# Design review: a minibinder against the LprI N-terminal domain-containing protein of *Enhygromyxa salina*

Target, lysozyme inhibitor LprI N-terminal domain-containing protein: MTNRVSLSLALLLTTLTLTACGPSADDEAKMKEKMALETARAELMLNAPDCESLEVSLTEFKATNADKLASLDTWWVALGDGAKDKLIEANKAEWDRQSGAMIKASACSEALKAGL

Starting binder, 89 residues: YPTESEIELFANIYRSAIAYVESGKLSPEEVEEKLKGFAKSPKVKAFLKDVKEILKEPNLSKEEYKKKLIEKLKKYASFSDEFFKIAFQ

Predicted starting complex, target first:
């Protein structure tokens, strides 16, 4: 019983030193999968001729990729900000393109058209 | 880097500011009230404050407002010039 406080402190210190090592290889693999999906979605956004065709394409994309998108989102939300920043920096070109496409596509939002 | 949710809020605030300049709709105060329960990010709050200050400047063209808004957005997001070209051009 007297060693439980020492073990908890050692586990905390070990955990802190491990988090300073950056994203894992598994995190890098998941980031590549995330960027591949989001790049495919970005190309749909950028190539849509109008908002009606964009809505159809995005609805189909979401339906086709629902489980993978949900799994990747759960993983992404759980990451610490430091790990996210490192993963974004390593994939900056894809991140910037998909982020720009999402912003451009937001012009088709009914909420913005309705004055929100 | 801002989160995807923060990026969406930045875009909504930017587009609302442009709509306000063009037509008087979606005043910064109306946008702030609608975002109140969703905009808890310090970055989003800071950007909204910057937008409110820019929109008080009189006698700017729409393009001058856009330039100032994009300049402030760059404070909160380290994006390439290609991002800004895609997103806001």
């Amino acid at each position: 019983m007297t060693n439980r406080v020492s073990l908890s402190l050692a586990l905390l210190l070990t955990t802190l030193t491990l988090t300073a090592c950056g994203p894992s290889a598994d995190d890098e693999a998941k980031m590549k999968e995330k960027m591949a999906l989001e790049t495919a979605r970005a190309e749909l956004m950028l190539n849509a001729p109008d908002c009606e065709s964009l809505e159809v394409s995005l609805t189909e994309f979401k339906a086709t990729n629902a489980d993978k998108l949900a799994s990747l989102d759960t993983w992404w939300v759980a990451l610490g900000d430091g790990a996210k920043d490192k993963l974004i920096e390593a994939n900056k070109a894809e991140w910037d393109r998909q982020s720009g496409a999402m912003i451009k596509a937001s012009a088709c939002s009914e909420a913005l058209k309705a004055g929100l | 880097y801002p989160t995807e949710s923060e990026i969406e809020l930045f875009a909504n605030i930017y587009r609302s500011a442009i709509a306000y300049v063009e037509s008087g709709k979606l005043s910064p105060e109306e946008v702030e009230e609608k975002l109140k329960g969703f905009a808890k990010s310090p970055k989003v709050k800071a950007f909204l404050k910057d937008v409110k200050e820019i929109l008080k400047e009189p006698n700017l063209s729409k393009e001058e407002y856009k330039k100032k808004l994009i300049e402030k957005l760059k404070k909160y997001a380290s994006f390439s010039d290609e991002f800004f070209k895609i997103a806001f051009q």

Every structure and binding outcome below is a computed estimate, and only experiments could confirm it.

## Step 1: alanine 11 to glutamate

Once the alanine 11 to glutamate variant is considered, predicted binding decreases relative to the running best, here the starting design. Ala11 sits on the binder's first helix, its small side chain against the target's Ile103. With glutamate there, the prediction offers no confident placement of the binder. A likely reason is that a longer, charged side chain suits a spot beside a greasy isoleucine poorly. The starting design stays the running best.

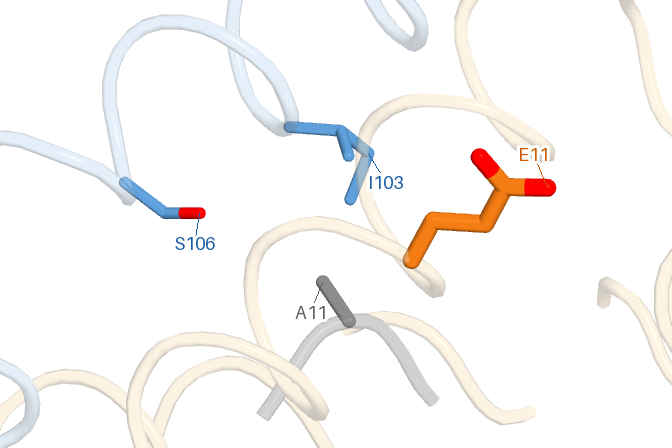
Alanine 11 to glutamate, old side chain gray, new one orange and the target's Ile103 and Ser106 blue, laid onto the earlier design's pose. The close-ups each come from a single predicted structure, whose polar contacts are dashed; a bond that most other predictions lack is treated as absent in the text.

## Step 2: phenylalanine 83 to glutamine

When phenylalanine 83 to glutamine is introduced into the running best, predicted binding improves by a large margin. Phe83, on the fifth helix, lies against the target's Asp96, Ser99, Gly100 and Ile103. Gln83 touches less, keeping Asp96 and adding a hydrogen bond to Ser99. The polar amide probably suits this partly polar patch better than an aromatic ring does. Elsewhere, Tyr1 loses its hydrogen bond to the target's Glu89, and Phe79 moves from Asp96 to Ile103. The substitution is carried forward.

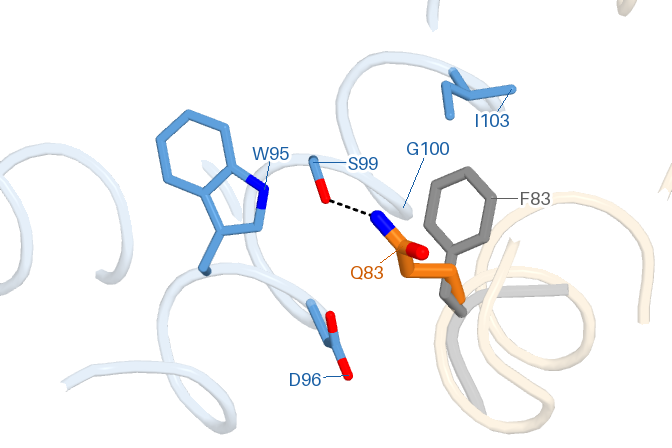
Phenylalanine 83 to glutamine, with the target's Trp95, Asp96, Ser99, Gly100 and Ile103.

## Step 3: isoleucine 7 to leucine, arginine 15 to alanine, lysine 34 to isoleucine

Logged against the running best, the combination of isoleucine 7 to leucine, arginine 15 to alanine and lysine 34 to isoleucine is predicted to be much worse. In the running best, Ile7 touches the target's Ile103, and Lys34, on the second helix, touches Gly115. Arg15 does more: its side chain hydrogen-bonds to Ser106 and to the backbone of Ile103, and also rests on Ala107. The triple variant has no confident pose. Alanine cannot make Arg15's side-chain hydrogen bonds, which may contribute, but the three changes are not separated. The running best is unchanged.

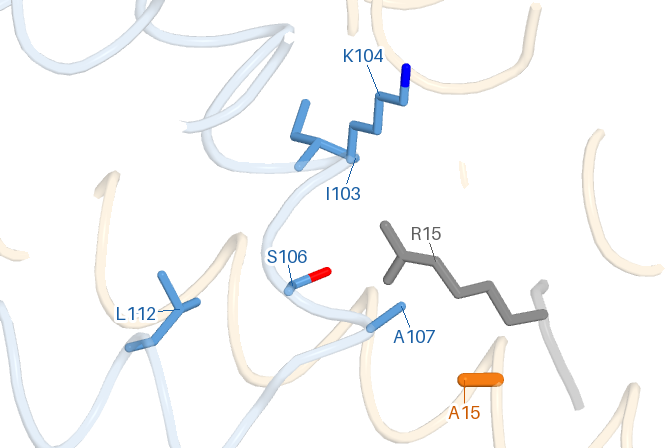
Arginine 15 to alanine, with the target's Ile103, Lys104, Ser106, Ala107 and Leu112.

## Step 4: glutamate 4 to aspartate, glutamate 8 to valine, phenylalanine 88 to tyrosine

Scored together: glutamate 4 to aspartate, glutamate 8 to valine and phenylalanine 88 to tyrosine. Predicted verdict: a plain gain. Glu4 and Glu8, both on the first helix, have no steady target contact beforehand. Asp4 now reaches the target's Met102, though it also sits near the like-charged Glu38. Val8 settles against Met102 and Leu112, where a greasy side chain plausibly fits better than a charged one. Tyr88 keeps Phe88's contact with Ile103. Tyr1 also gains contacts with Glu89, Lys92 and Trp95. All three substitutions are carried forward, with the credit undivided.

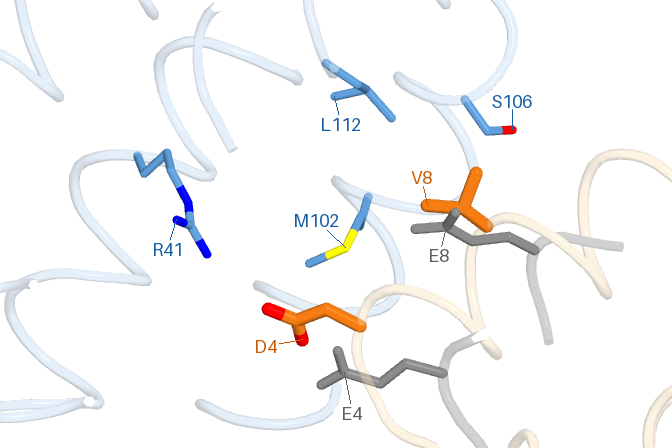
Glutamate 4 to aspartate and glutamate 8 to valine, with the target's Arg41, Met102, Ser106 and Leu112.

## Step 5: glutamate 82 to arginine, glutamine 83 to tyrosine, tyrosine 88 to arginine

In the presence of glutamate 82 to arginine, glutamine 83 to tyrosine and tyrosine 88 to arginine, predicted binding appears strongly diminished against the running best. All three positions are on the fifth helix. Glu82 makes only marginal contact with the target's Asp96; Gln83 touches Asp96 and hydrogen-bonds to Ser99; Tyr88 lies against Ile103. The variant has no confident pose, so there are no new contacts to compare. Replacing Tyr88 with a charged arginine beside an isoleucine may hurt, but no single change can be blamed. None is kept.

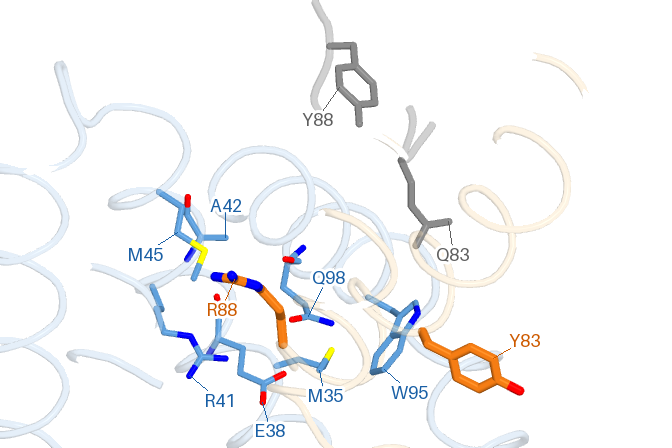
Glutamine 83 to tyrosine and tyrosine 88 to arginine on the earlier design's pose, with the target's Met35, Glu38, Arg41, Ala42, Met45, Trp95 and Gln98.

## Step 6: phenylalanine 38 to glutamate, alanine 87 to leucine

Once the variant with phenylalanine 38 to glutamate and alanine 87 to leucine is considered, predicted binding increases relative to the running best. Position 38, on the second helix, has no steady target contact before or after. On the fifth helix, Ala87 touches the target's Ile103 and Lys104, while Leu87 keeps only Ile103. A larger greasy side chain plausibly suits that isoleucine. Asn12 also gains a side-chain hydrogen bond to the backbone of Ser106, while Gln83 loses its contacts with Asp96 and Ser99. Both substitutions are carried forward, and their shares are unknown.

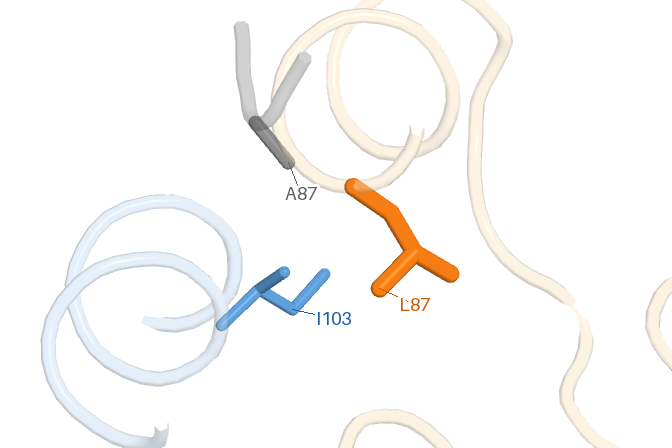
Alanine 87 to leucine, with the target's Ile103 and the old binder laid onto the new pose.

## Step 7: leucine 35 to tyrosine

When leucine 35 to tyrosine is introduced into the running best, predicted binding improves. Position 35 is on the second helix, and neither side chain has a steady contact with the target. The contacts therefore do not explain the gain. An effect within the binder itself is possible, but nothing here shows one. Tyr35 is carried forward.

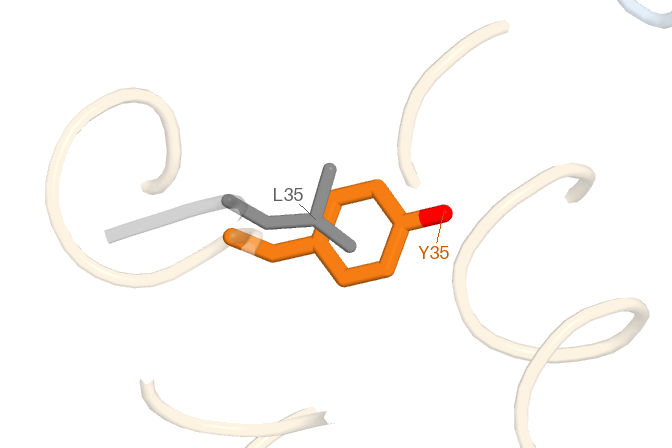
Leucine 35 to tyrosine, with no target residue close enough to be drawn.

## Step 8: asparagine 12 to lysine

Logged against the running best, asparagine 12 to lysine is predicted to be much worse. On the first helix, Asn12 rests against the target's Ser106 and its side chain hydrogen-bonds to that residue's backbone. Lys12 loses both interactions and lies against Ser109 instead. The longer, charged side chain probably cannot replace the compact amide here. As the only change made, this is direct evidence for Asn12, which stays.

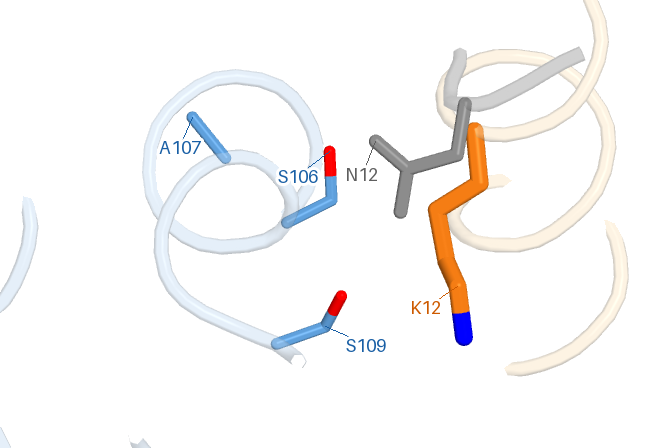
Asparagine 12 to lysine, with the target's Ser106, Ala107 and Ser109.

## Step 9: tyrosine 1 to glutamine, arginine 15 to histidine, glutamine 83 to phenylalanine

Scored together: tyrosine 1 to glutamine, arginine 15 to histidine and glutamine 83 to phenylalanine. Predicted verdict: a large loss. Tyr1, in the opening loop, touches the target's Asp85, Ile88, Glu89, Lys92 and Trp95; Gln1 keeps only Ile88. His15 still touches Ser106 and Ala107 but loses Arg15's hydrogen bonds. Phe83 gains contact with Ser99 and Gly100, yet gives up Gln83's hydrogen bond to the backbone of Asp96. The pose shifts, and Asp4 loses its salt bridge with Arg41. Losing Tyr1's broad aromatic surface may matter, but the causes stay entangled. The running best stands.

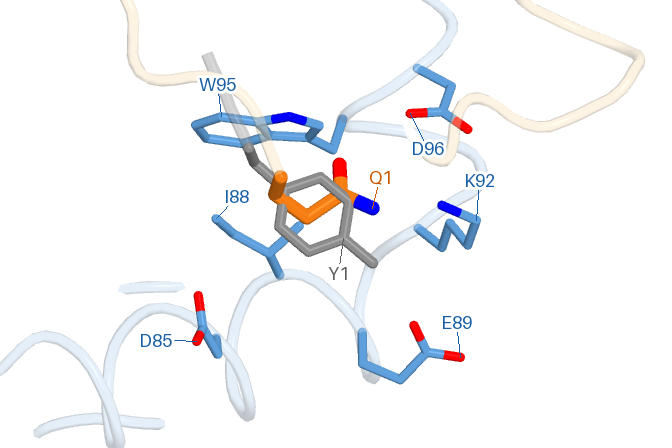
Tyrosine 1 to glutamine, with the target's Asp85, Ile88, Glu89, Lys92, Trp95 and Asp96.

## Step 10: alanine 46 to lysine, serine 78 to glycine, phenylalanine 84 to isoleucine

In the presence of alanine 46 to lysine, serine 78 to glycine and phenylalanine 84 to isoleucine, predicted binding appears enhanced over the running best. These positions lie on the third helix, in a loop and on the fifth helix, and none has a steady target contact before or after. The one recorded difference is elsewhere: Tyr1 regains a hydrogen bond to the target's Glu89. That hardly settles the cause. All three substitutions are carried forward.

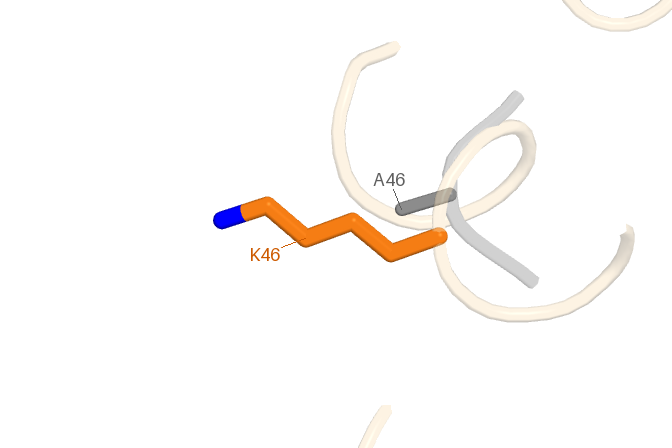
Alanine 46 to lysine, with no target residue close enough to be drawn.

## Step 11: tyrosine 1 to phenylalanine, arginine 15 to glutamine, phenylalanine 79 to glycine

Once the variant with tyrosine 1 to phenylalanine, arginine 15 to glutamine and phenylalanine 79 to glycine is considered, predicted binding decreases sharply relative to the running best. The binder takes a different pose. Phe1 lies against the target's Asp73, Thr74 and Val77 instead of Tyr1's usual neighbours, Gln15 has no steady contact, and Gly79 loses Phe79's contact with Ile103. Glycine has no side chain to fill that place, one possible contributor among three. None is kept.

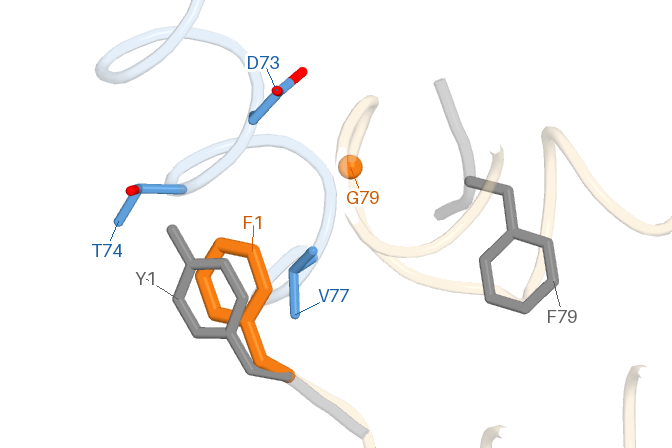
Tyrosine 1 to phenylalanine and phenylalanine 79 to glycine, with the target's Asp73, Thr74 and Val77 and the old binder laid onto the new pose.

## Step 12: valine 8 to isoleucine

When valine 8 to isoleucine is introduced into the running best, predicted binding holds steady. Both side chains touch the target's Met102, Ser106 and Leu112. They are similar in size and equally greasy, which probably explains the match. Val8 remains in the running best.

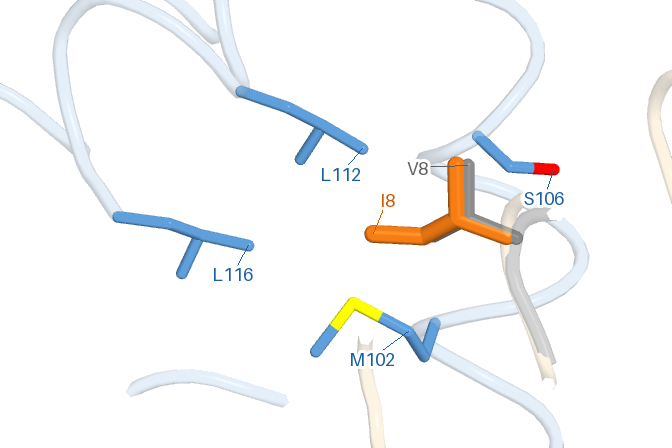
Valine 8 to isoleucine, with the target's Met102, Ser106, Leu112 and Leu116.

## Step 13: lysine 49 to glutamate

Logged against the running best, lysine 49 to glutamate is predicted to be equivalent. Position 49 is on the third helix, and neither side chain has a steady target contact. Reversing a charge this far from the interface plausibly matters little. Lys49 stays.

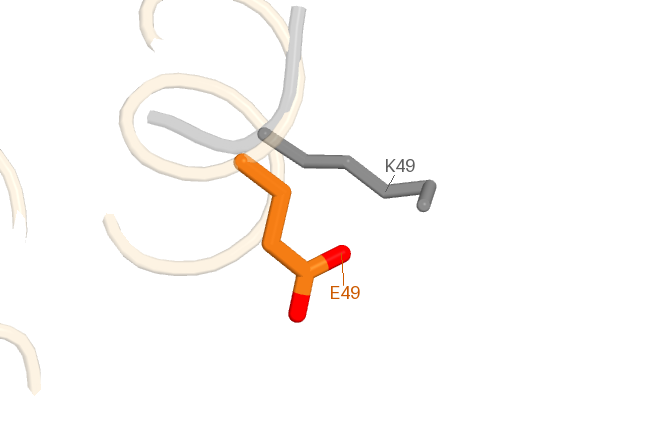
Lysine 49 to glutamate, with no target residue close enough to be drawn.

## Step 14: aspartate 4 to tyrosine, isoleucine 7 to leucine, glutamine 89 to tyrosine

Scored together: aspartate 4 to tyrosine, isoleucine 7 to leucine and glutamine 89 to tyrosine. Predicted verdict: a large loss. Asp4 forms a salt bridge with the target's Arg41 and touches Met102. Tyr4 keeps Met102 and adds hydrogen bonds to Glu38 and Gln98, but being uncharged it cannot keep the salt bridge. Leu7 holds Ser99 but drops Ile7's contacts with Met102 and Ile103. Position 89 has no steady contact either way. New contacts do not rescue the variant, and the running best is unchanged.

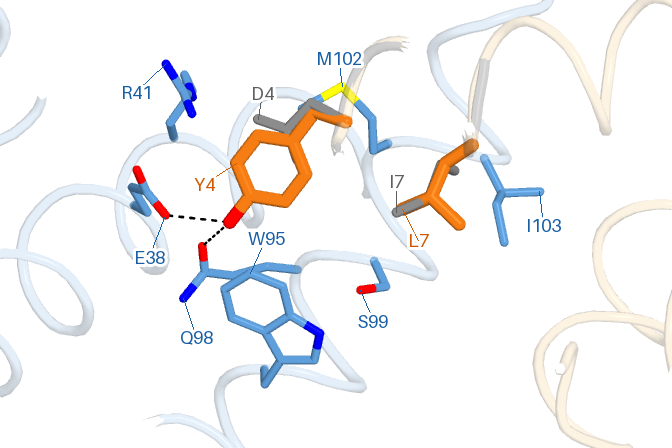
Aspartate 4 to tyrosine and isoleucine 7 to leucine, with the target's Glu38, Arg41, Trp95, Gln98, Ser99, Met102 and Ile103.

## Step 15: tyrosine 1 to glutamate

In the presence of tyrosine 1 to glutamate, predicted binding appears diminished against the running best. Glu1 keeps contact with the target's Ile88 and gains a hydrogen bond to Trp95, but loses Tyr1's contacts with Glu89 and Lys92. Negative charge near Glu89 is probably unwelcome, and the aromatic ring is gone. Tyr1 stays.

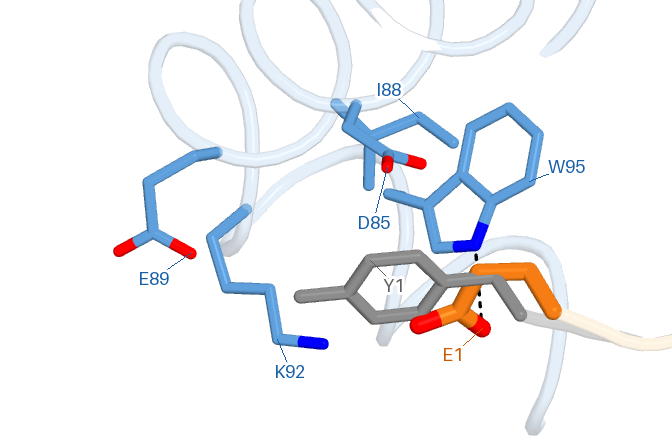
Tyrosine 1 to glutamate, with the target's Asp85, Ile88, Glu89, Lys92 and Trp95.

## Step 16: isoleucine 86 to aspartate

Once the isoleucine 86 to aspartate variant is considered, predicted binding stays level with the running best. On the fifth helix, Ile86 touches the target's Gly100, Ile103 and Lys104; Asp86 keeps the first two. Those shared contacts may be why so large a change in polarity costs nothing here. Ile86 stays.

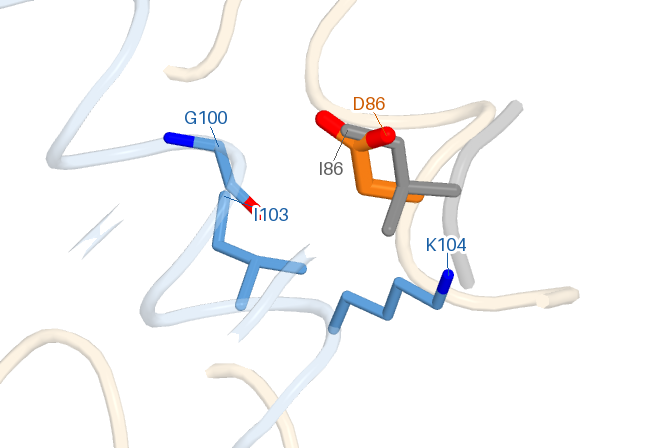
Isoleucine 86 to aspartate, with the target's Gly100, Ile103 and Lys104.

## The overall best

The overall best is the design reached at step 10, predicted to bind far better than the starting one.

Best design: YPTDSEIVLFANIYRSAIAYVESGKLSPEEVEEKYKGEAKSPKVKKFLKDVKEILKEPNLSKEEYKKKLIEKLKKYAGFSDEQIKILYQ

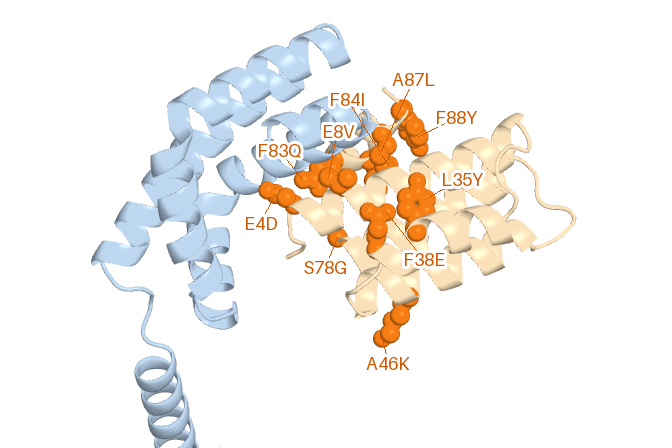
The whole complex, target pale blue and binder pale orange, with side chains that differ from the start as orange spheres.

## What this target wants from a binder

The predictions favor a first helix that lies along the target's Met102, Ile103, Ser106 and Leu112. Position 8 wants a greasy, branched side chain, valine or isoleucine alike. Position 12 wants asparagine rather than lysine, and position 11 should stay small rather than become glutamate. Arg15 is best kept: alanine, histidine and glutamine all appear in much weaker variants, though always alongside other changes. The same caution applies to keeping Ile7 over leucine and Asp4, with its salt bridge to Arg41, over tyrosine.

In the opening loop, position 1 wants tyrosine against Ile88, Glu89, Lys92 and Trp95. Glutamate alone weakens predicted binding; glutamine and phenylalanine were tested only in losing combinations.

On the fifth helix, position 83 favors glutamine over phenylalanine, clearly so in the starting design, while Leu87 sits well against Ile103. Position 86 tolerates even aspartate. Away from the interface, Tyr35 helps for reasons the contacts do not show. Above all, avoid putting charge against the greasy surface without a partner, and do not count contacts as proof: several losing variants gained new ones.